# Editing a minibinder against a DUF952 domain-containing protein

The target was a DUF952 domain-containing protein from Acidimicrobiales.

Target sequence: MALDELRPDALYHLASSAEWAEHQAAGEIAPPSLGLEGFVHCSYGRQVAGTVEKHFAGATDLLVLELDPSALGDVALVEEDSYGSGQAFPHAYGPIPVAAVVASVRVR

Starting binder sequence: RRLRELGSFDLDELEEFAEELARHRPDARLRLEVERRPEGRRRRRRRVREVEMTAAELASQLRSADPYLREYRYRITEIIYEEER

In silico complex, binder last:
């Protein structure tokens, strides 16, 4: 799967297939970053390639989960530069309902 | 009951500590400061967030292999034990 086929302004969350299965069983995406950082990391389509290179370079099992921002309910989506990279990323301040996932695409 | 205050941990060190503590004292509560790693030679303002959870909760969360958490260092500022355990 080519990462440049992602819609550049669409909202995505990256997860392994095992993580995605756990999210589906729980009904929500609530990875450890939610508890430890206070938010769930997301990326716009134009950012996904960089995110994969920086954080998932060794991953052999990786899905891109497309999110419907209108289905986030009360979860705030805030653009922040938490790493000081000079680029802001969308952060979801709460668990993302699995119902907000409109597509899953394997990219590794 | 403050047991000890340590220097900062990376994610792998924190996971090992949490796993060992959870094995013996799963209900011990830890207070953590989440700090940004220093970048290069320049000092940057660190984002400091304080969280509290049990050793069992922390060990469970760290097993999920969340790569974003590698961007931070972690200071354990307090460990609180229950004597009944």
């Amino acid at each position: 799967m080519a990462l440049d086929e992602l819609r550049p302004d669409a909202l995505y969350h990256l997860a392994s297939s095992a993580e995605w299965a756990e999210h589906q069983a729980a009904g929500e995406i609530a990875p450890p970053s939610l508890g430890l950082e206070g938010f769930v990391h997301c990326s716009y389509g134009r950012q996904v390639a960089g995110t994969v290179e920086k954080h998932f370079a060794g991953a052999t099992d990786l899905l891109v989960l497309e999110l419907d921002p209108s289905a986030l309910g009360d979860v705030a989506l805030v653009e922040e530069d938490s790493y000081g990279s000079g680029q802001a990323f969308p952060h979801a301040y709460g668990p993302i309902p699995v119902a907000a996932v409109v597509a899953s695409v394997r990219v590794r | 009951r403050r047991l000890r205050e340590l220097g900062s941990f990376d994610l792998d060190e924190l996971e090992e500590f949490a796993e060992e503590l959870a094995r013996h004292r799963p209900d011990a509560r830890l207070r953590l400061e989440v700090e940004r790693r220093p970048e290069g030679r320049r000092r940057r303002r660190r984002r400091v967030r304080e969280v509290e959870m049990t050793a069992a909760e922390l060990a469970s969360q760290l097993r999920s292999a969340d790569p974003y958490l590698r961007e931070y260092r972690y200071r354990i500022t307090e460990i609180i034990y229950e004597e009944e355990r």

Nothing was measured in a laboratory: every structure and every outcome here was a computed prediction.

## 1. D66S/E71S

The first candidate, D66S/E71S, was predicted to bind more weakly than the starting sequence. In a binder loop, Asp66 had rested against target Pro32 and hydrogen-bonded to the backbone of target Ser33. Glu71, in the binder's third helix, had lain against target His55 and Tyr83. Serine may have been too short to maintain these contacts, but the candidate could not be placed reliably on the target, and neither edit was tested alone.

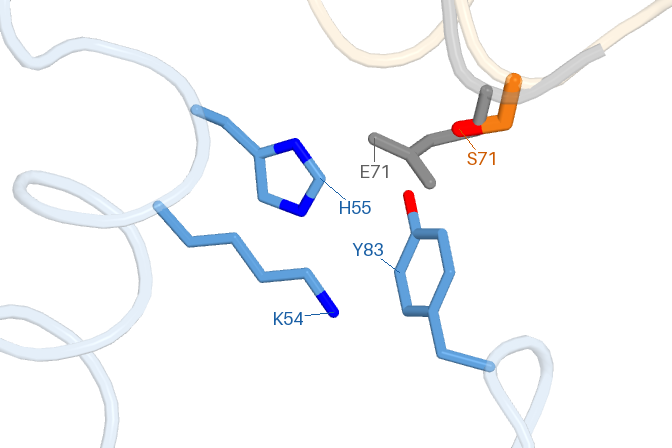
Binder edit E71S, with the old side chain in gray, the new one in orange, and target Lys54, His55 and Tyr83 in blue. Throughout, dashed lines are the polar contacts of just the one model drawn; the text counts only contacts that most of the models share.

## 2. R44S/P67L

R44S/P67L was disfavored by the calculation. The binder's loop residue Arg44 had made no lasting contact, whereas Pro67, in its third helix, had sat against the rings of target His55 and Phe56. Leucine is bulkier than proline and lacks its backbone constraint, so it may have disturbed that fit. The predicted binding arrangement was uncertain, and a role for R44S could not be excluded.

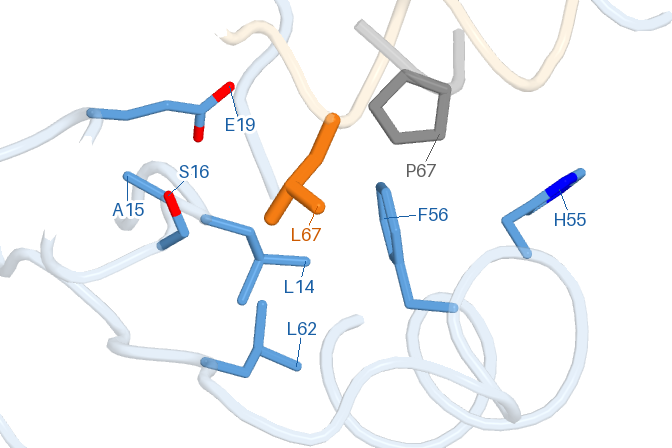
Binder edit P67L, shown with target residues including His55 and Phe56.

## 3. L62I/E71Q

With L62I/E71Q, predicted binding was weaker. Leu62, in the binder's second helix, had only grazed target Leu36, while binder Glu71 had contacted target His55 and Tyr83. Both edits roughly preserved size, one moving a branch point and the other removing a charge. Even so, no dependable complex emerged, suggesting that shape at 62, charge at 71, or both mattered.

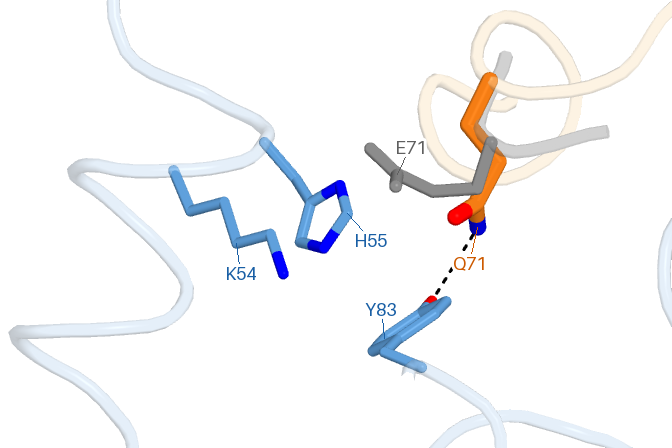
Binder edit E71Q beside target Lys54, His55 and Tyr83.

## 4. L58H/D66K

The L58H/D66K candidate was predicted to bind far more weakly. Leu58, in the binder's second helix, had brushed target Leu36, and histidine made that position more polar. Lysine at binder position 66 reversed the charge and could not accept a hydrogen bond from the target's Ser33 backbone as aspartate could. Either edit might have been responsible, since the model offered no trustworthy placement to inspect.

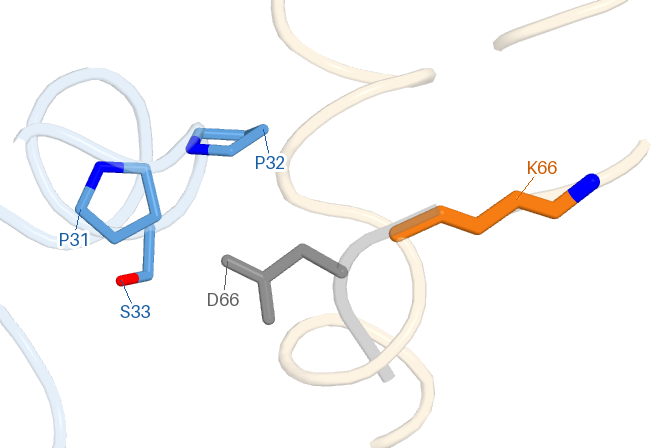
Binder edit D66K, overlaid on the parent's pose, with target Pro31, Pro32 and Ser33.

## 5. A65P/R70D

A65P/R70D was predicted to bind more tightly and became the parent sequence. In the binder's loop, Ala65 had lightly touched target Glu19, and proline kept that touch while also grazing target Pro32. Position 70, in the binder's third helix, had no steady target partner before or after.

Nearby, binder Asp66 gained a hydrogen bond to target Ser33, while binder Ser64 lost its packing against target Pro32. Proline may have stiffened the loop in a shape that presented Asp66 well, although the charge reversal at 70 could also have contributed.

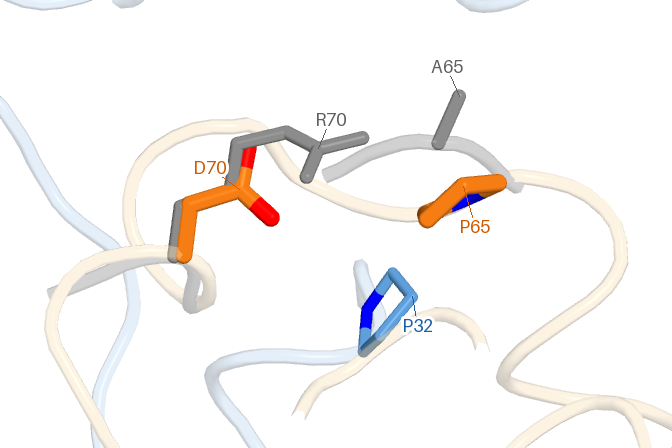
Binder edits A65P/R70D with target Pro32.

## 6. D66Y/Y68H

For D66Y/Y68H, the calculation predicted much weaker binding. Binder Asp66 had hydrogen-bonded to target Ser33. Tyr68, in the binder's third helix, had nestled among target His41, Thr51, His55 and Phe56, with a backbone hydrogen bond to target Tyr83. A large ring at 66 may have crowded the target's Pro32 and Ser33, and a smaller, more polar ring at 68 may have filled its site poorly. The candidate's placement was too uncertain to tell.

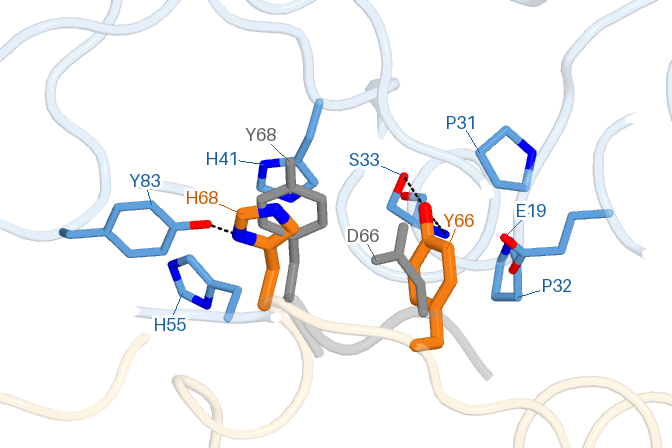
Binder edits D66Y/Y68H with target residues including Pro32, Ser33, His41 and His55.

## 7. L69W

The single edit L69W was strongly disfavored by the calculation. Leu69, in the binder's third helix, had fitted against target Pro32, Ser33, Leu36 and Glu37. With tryptophan there, the model found no convincing way to seat the binder. Both side chains are hydrophobic, so the likely problem was fitting a broad, rigid indole into a space suited to leucine.

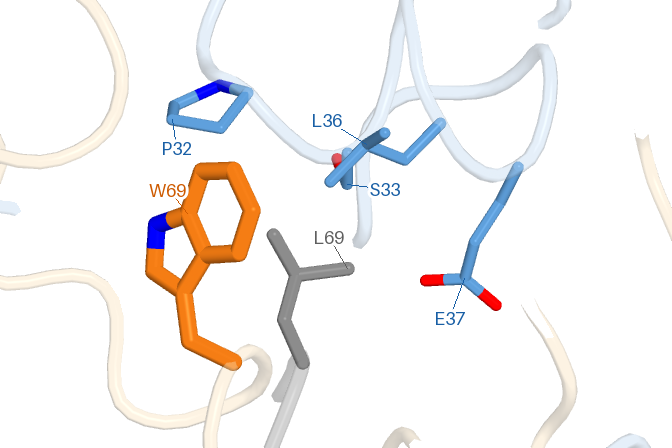
Binder edit L69W among target Pro32, Ser33, Leu36 and Glu37.

## 8. Y68R/E71S

Y68R/E71S was predicted to bind far more weakly than the parent sequence. Binder Tyr68 and Glu71 had together covered target His41, Thr51, His55, Phe56 and Tyr83. Arginine put a flexible, charged chain in place of an aromatic ring, and serine shortened the reach of position 71. The pair probably matched this ring-rich surface poorly, though the new contacts could not be assigned with confidence.

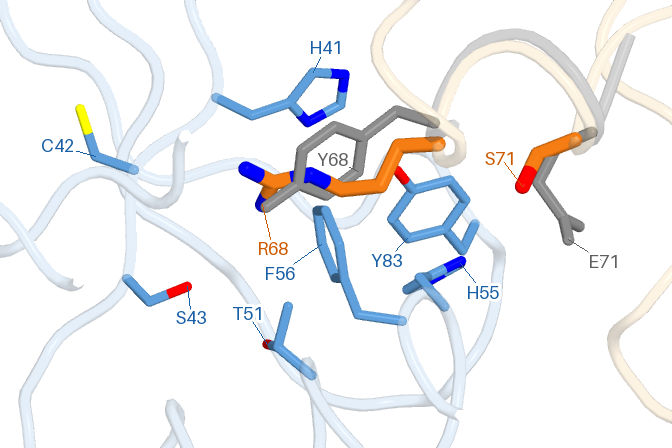
Binder edits Y68R/E71S with target residues including His41, His55, Phe56 and Tyr83.

## 9. R36M/L58Q

Combining R36M/L58Q greatly weakened predicted binding. From the binder's second strand, Arg36 had hydrogen-bonded to the backbone of target Ser82 and Tyr83 and leaned on Tyr83. Methionine's side chain can pack but cannot donate those bonds. Glutamine replaced binder Leu58, which had scarcely reached target Leu36 but may have supported the binder's own fold. No reliable complex was obtained, and both explanations remained open.

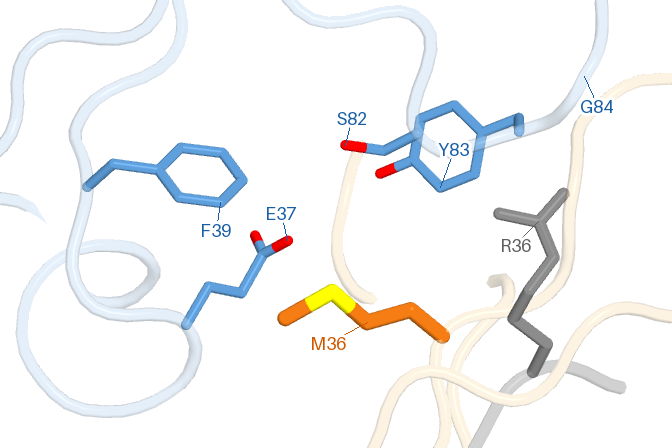
Binder edit R36M with target residues including Ser82, Tyr83 and Gly84.

## 10. V34L

V34L was predicted to bind far more tightly and joined A65P/R70D in the parent sequence. In the binder's second strand, Val34 had only just reached target Leu36, whereas leucine, one carbon longer, packed against it. Binder Asp66 also gained packing on target Ser33, and binder Arg36 lost its hydrogen bond to the target's Tyr83 backbone. Because the edit came alone, the gain belonged to it, most plausibly through better burial of the target's hydrophobic Leu36.

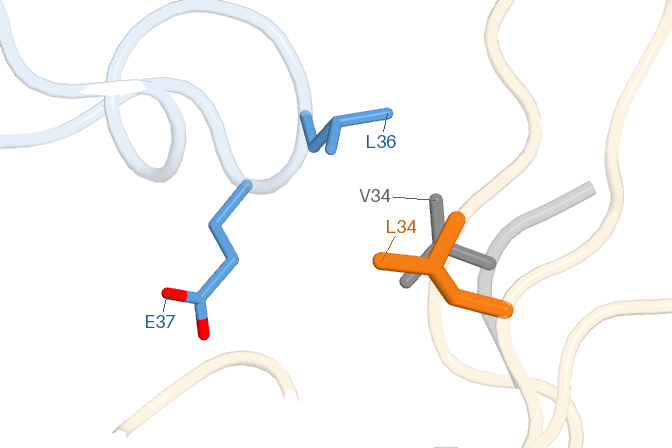
Binder edit V34L beside target Leu36 and Glu37.

## 11. Q61I/S64L

Q61I/S64L left predicted binding about the same and was not kept. Gln61, in the binder's second helix, had contacted target Pro32, and isoleucine extended this to target Gly35 and Leu36. Leucine at binder loop position 64 turned glancing contacts with target Glu22 and Pro32 into packing, and binder Asp66 also settled against that proline. The added contacts did not explain the unchanged outcome.

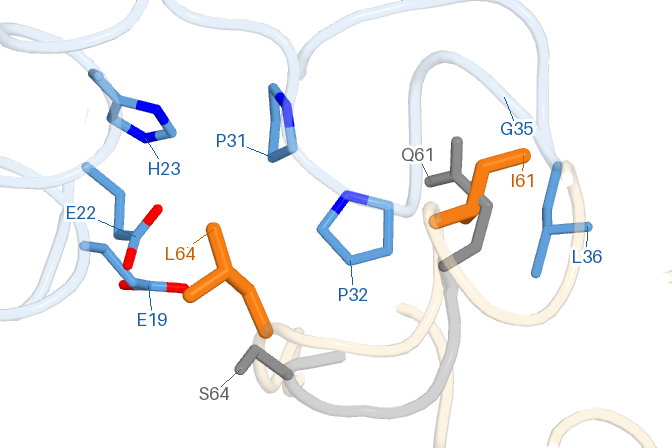
Binder edits Q61I/S64L with target residues including Glu22, Pro32, Gly35 and Leu36.

## 12. R49Y/Y68I

R49Y/Y68I was heavily disfavored by the calculation. Arg49, in the binder's third strand, had hydrogen-bonded to the target's Leu36 backbone and lain along its Glu37; tyrosine met target Phe39 instead. Isoleucine at binder position 68 kept target His41 and His55 and reached Tyr83, but lost Thr51 and Phe56.

Binder Arg36 gained packing on target Ser82, while binder Asp66 lost packing on target Ser33 and sat near the like-charged target Glu19. The lost contacts and this possible repulsion could all have contributed.

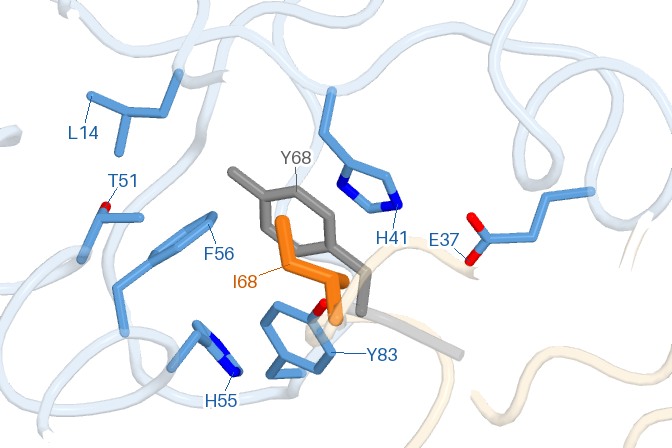
Binder edit Y68I with target residues including His41, Thr51, His55, Phe56 and Tyr83.

## 13. Q61I/Y74F

The candidate carrying Q61I/Y74F was predicted to bind much more weakly. Binder Ile61 again met target Pro32, Gly35 and Leu36. Tyr74, in the binder's fourth strand, had made no stable target contact, and phenylalanine only skimmed target Leu36. Binder Asp66 shifted its packing from target Ser33 to Pro32, and binder Glu71 lost target His55. Removing the tyrosine hydroxyl may have altered the binder internally, but Y74F was never isolated.

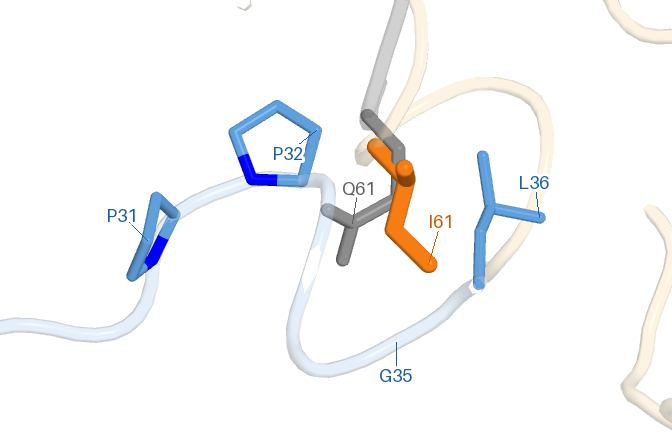
Binder edit Q61I with target Pro31, Pro32, Gly35 and Leu36.

## 14. E39D

E39D made no appreciable difference to predicted binding, so the parent sequence stayed. The binder's loop residue Glu39 had formed a salt bridge with target Lys54, which the shorter aspartate did not maintain. That bridge apparently contributed little, as is common when water competes for charged groups.

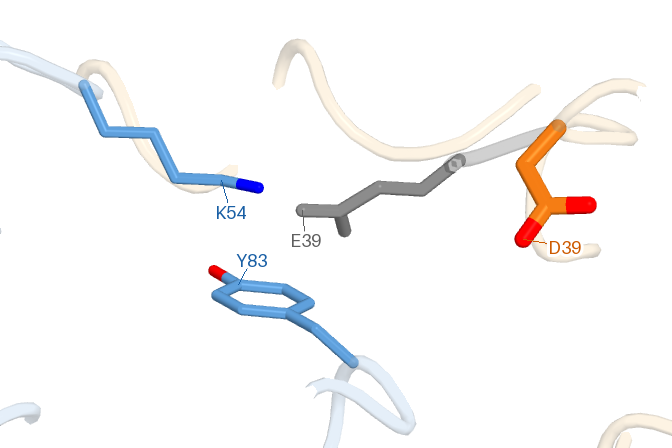
Binder edit E39D with target Lys54 and Tyr83.

## 15. R36P/Q61I

For R36P/Q61I, the prediction was weaker binding. Proline at binder position 36 lost arginine's hydrogen bond to the target's Ser82 backbone and hardly reached Ser82 or Tyr83. Binder Ile61 again spanned target Pro32, Gly35 and Leu36. Binder Arg49 exchanged its bond to the target's Leu36 backbone for packing on target Phe39 and a salt bridge with target Glu80, and binder Tyr68 regained a backbone hydrogen bond to target Tyr83. The lost bonds, or proline's poor fit in a strand, may have outweighed these gains.

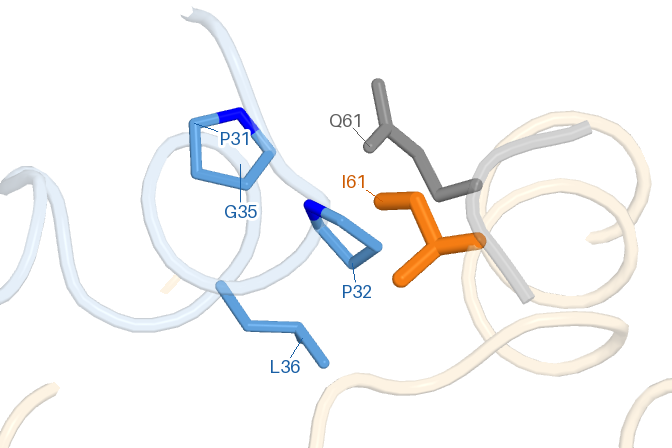
Binder edit Q61I near target Pro31, Pro32, Gly35 and Leu36.

## 16. S8I/M53Y

S8I/M53Y was favored by the calculation, and both edits entered the parent sequence. Position 8, in the binder's first strand, had no persistent target contact in either form. In its third strand, Met53 had packed against target Leu36; tyrosine preserved this and added a hydrogen bond to that residue's backbone. Binder Arg49 also gained a bond to the backbone of target Gly35. Tyrosine's combination of ring and hydroxyl offered a plausible explanation, though S8I may have helped indirectly.

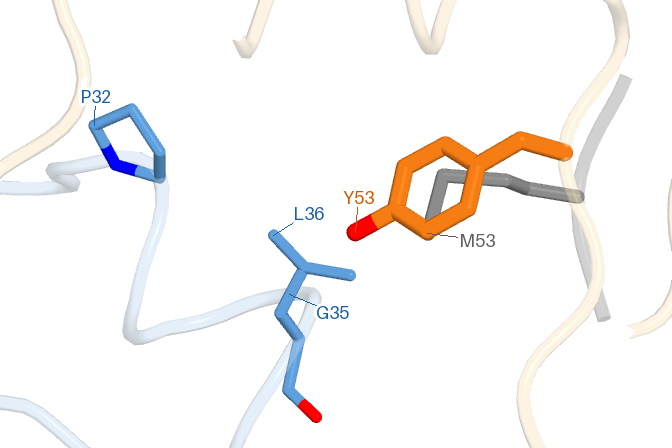
Binder edit M53Y with target Pro32, Gly35 and Leu36.

## 17. Q61I/S64L

On the updated parent sequence, Q61I/S64L was predicted to bind about equally well and was not adopted. Binder Ile61 contacted only target Pro32, as glutamine had. Binder Leu64 packed against target Glu22 and Pro32, where serine had merely grazed the proline, and binder Arg63 gained a salt bridge to target Glu22. However, binder Tyr53 moved its packing and hydrogen bond from target Leu36 to Gly35, so gains and losses may have cancelled.

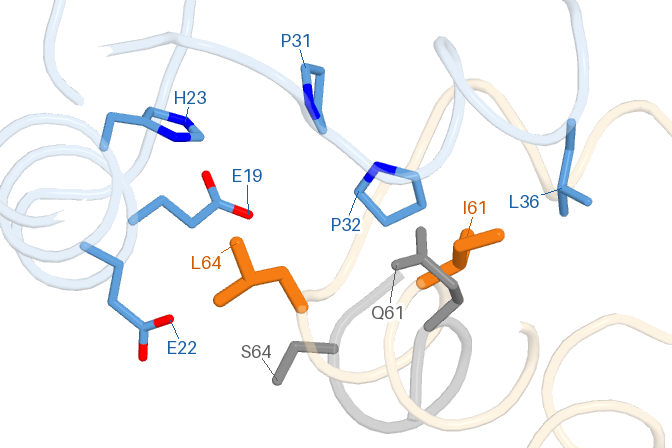
Binder edits Q61I/S64L with target residues including Glu22, Pro32 and Leu36.

## The final design and what the target wanted

The best design was candidate 16, carrying S8I/V34L/M53Y/A65P/R70D. It was predicted to bind far more tightly than the starting sequence, with a confidently modelled interface.

Final binder sequence: RRLRELGIFDLDELEEFAEELARHRPDARLRLELERRPEGRRRRRRRVREVEYTAAELASQLRSPDPYLDEYRYRITEIIYEEER

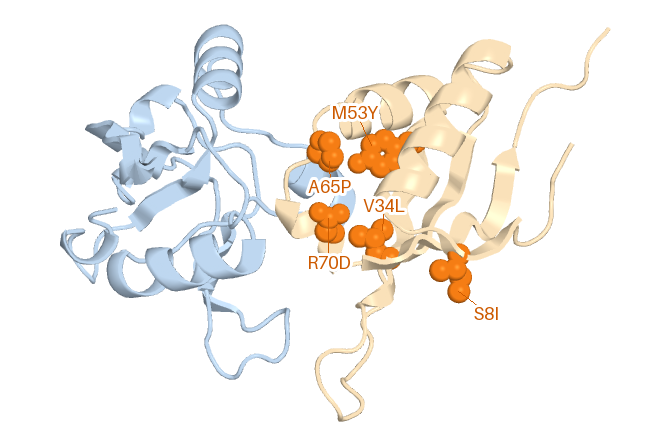
The whole final complex, with the target in pale blue, the binder in pale orange, and side chains that differ from the start as orange spheres.

The predictions favored surrounding target Leu36 with well-fitted hydrophobic side chains, supplied by binder Leu34, Val51, Tyr53 and Leu69. Single edits gave the clearest lessons on size: leucine was much preferred to valine at 34 and to tryptophan at 69.

They also favored side chains able to hydrogen-bond to the target's backbone. Binder Arg36 reached target Ser82, binder Arg49 reached target Gly35 and Leu36, binder Tyr53 reached target Leu36, and the binder's short, acidic Asp66 engaged target Ser33. Binder Tyr72 added a hydrogen bond to target Glu37, although neither it nor Val51 was varied. Against the ring-rich patch around target His55, the preferred binder residues were a compact Pro67, an aromatic Tyr68 and a long, acidic Glu71. These preferences came from paired edits and were less certain individually.

The calculations argued against extra bulk at binder position 69 and against candidates that replaced Arg36, Arg49, Asp66, Pro67, Tyr68 or Glu71, made Leu58 polar, or paired Y74F with Q61I. They were largely indifferent to added hydrophobic contact from 61 and 64 together, and to the salt bridge with target Lys54. Overall, they favored a close fit around target Leu36 with the surrounding hydrogen bonds and aromatic contacts largely preserved.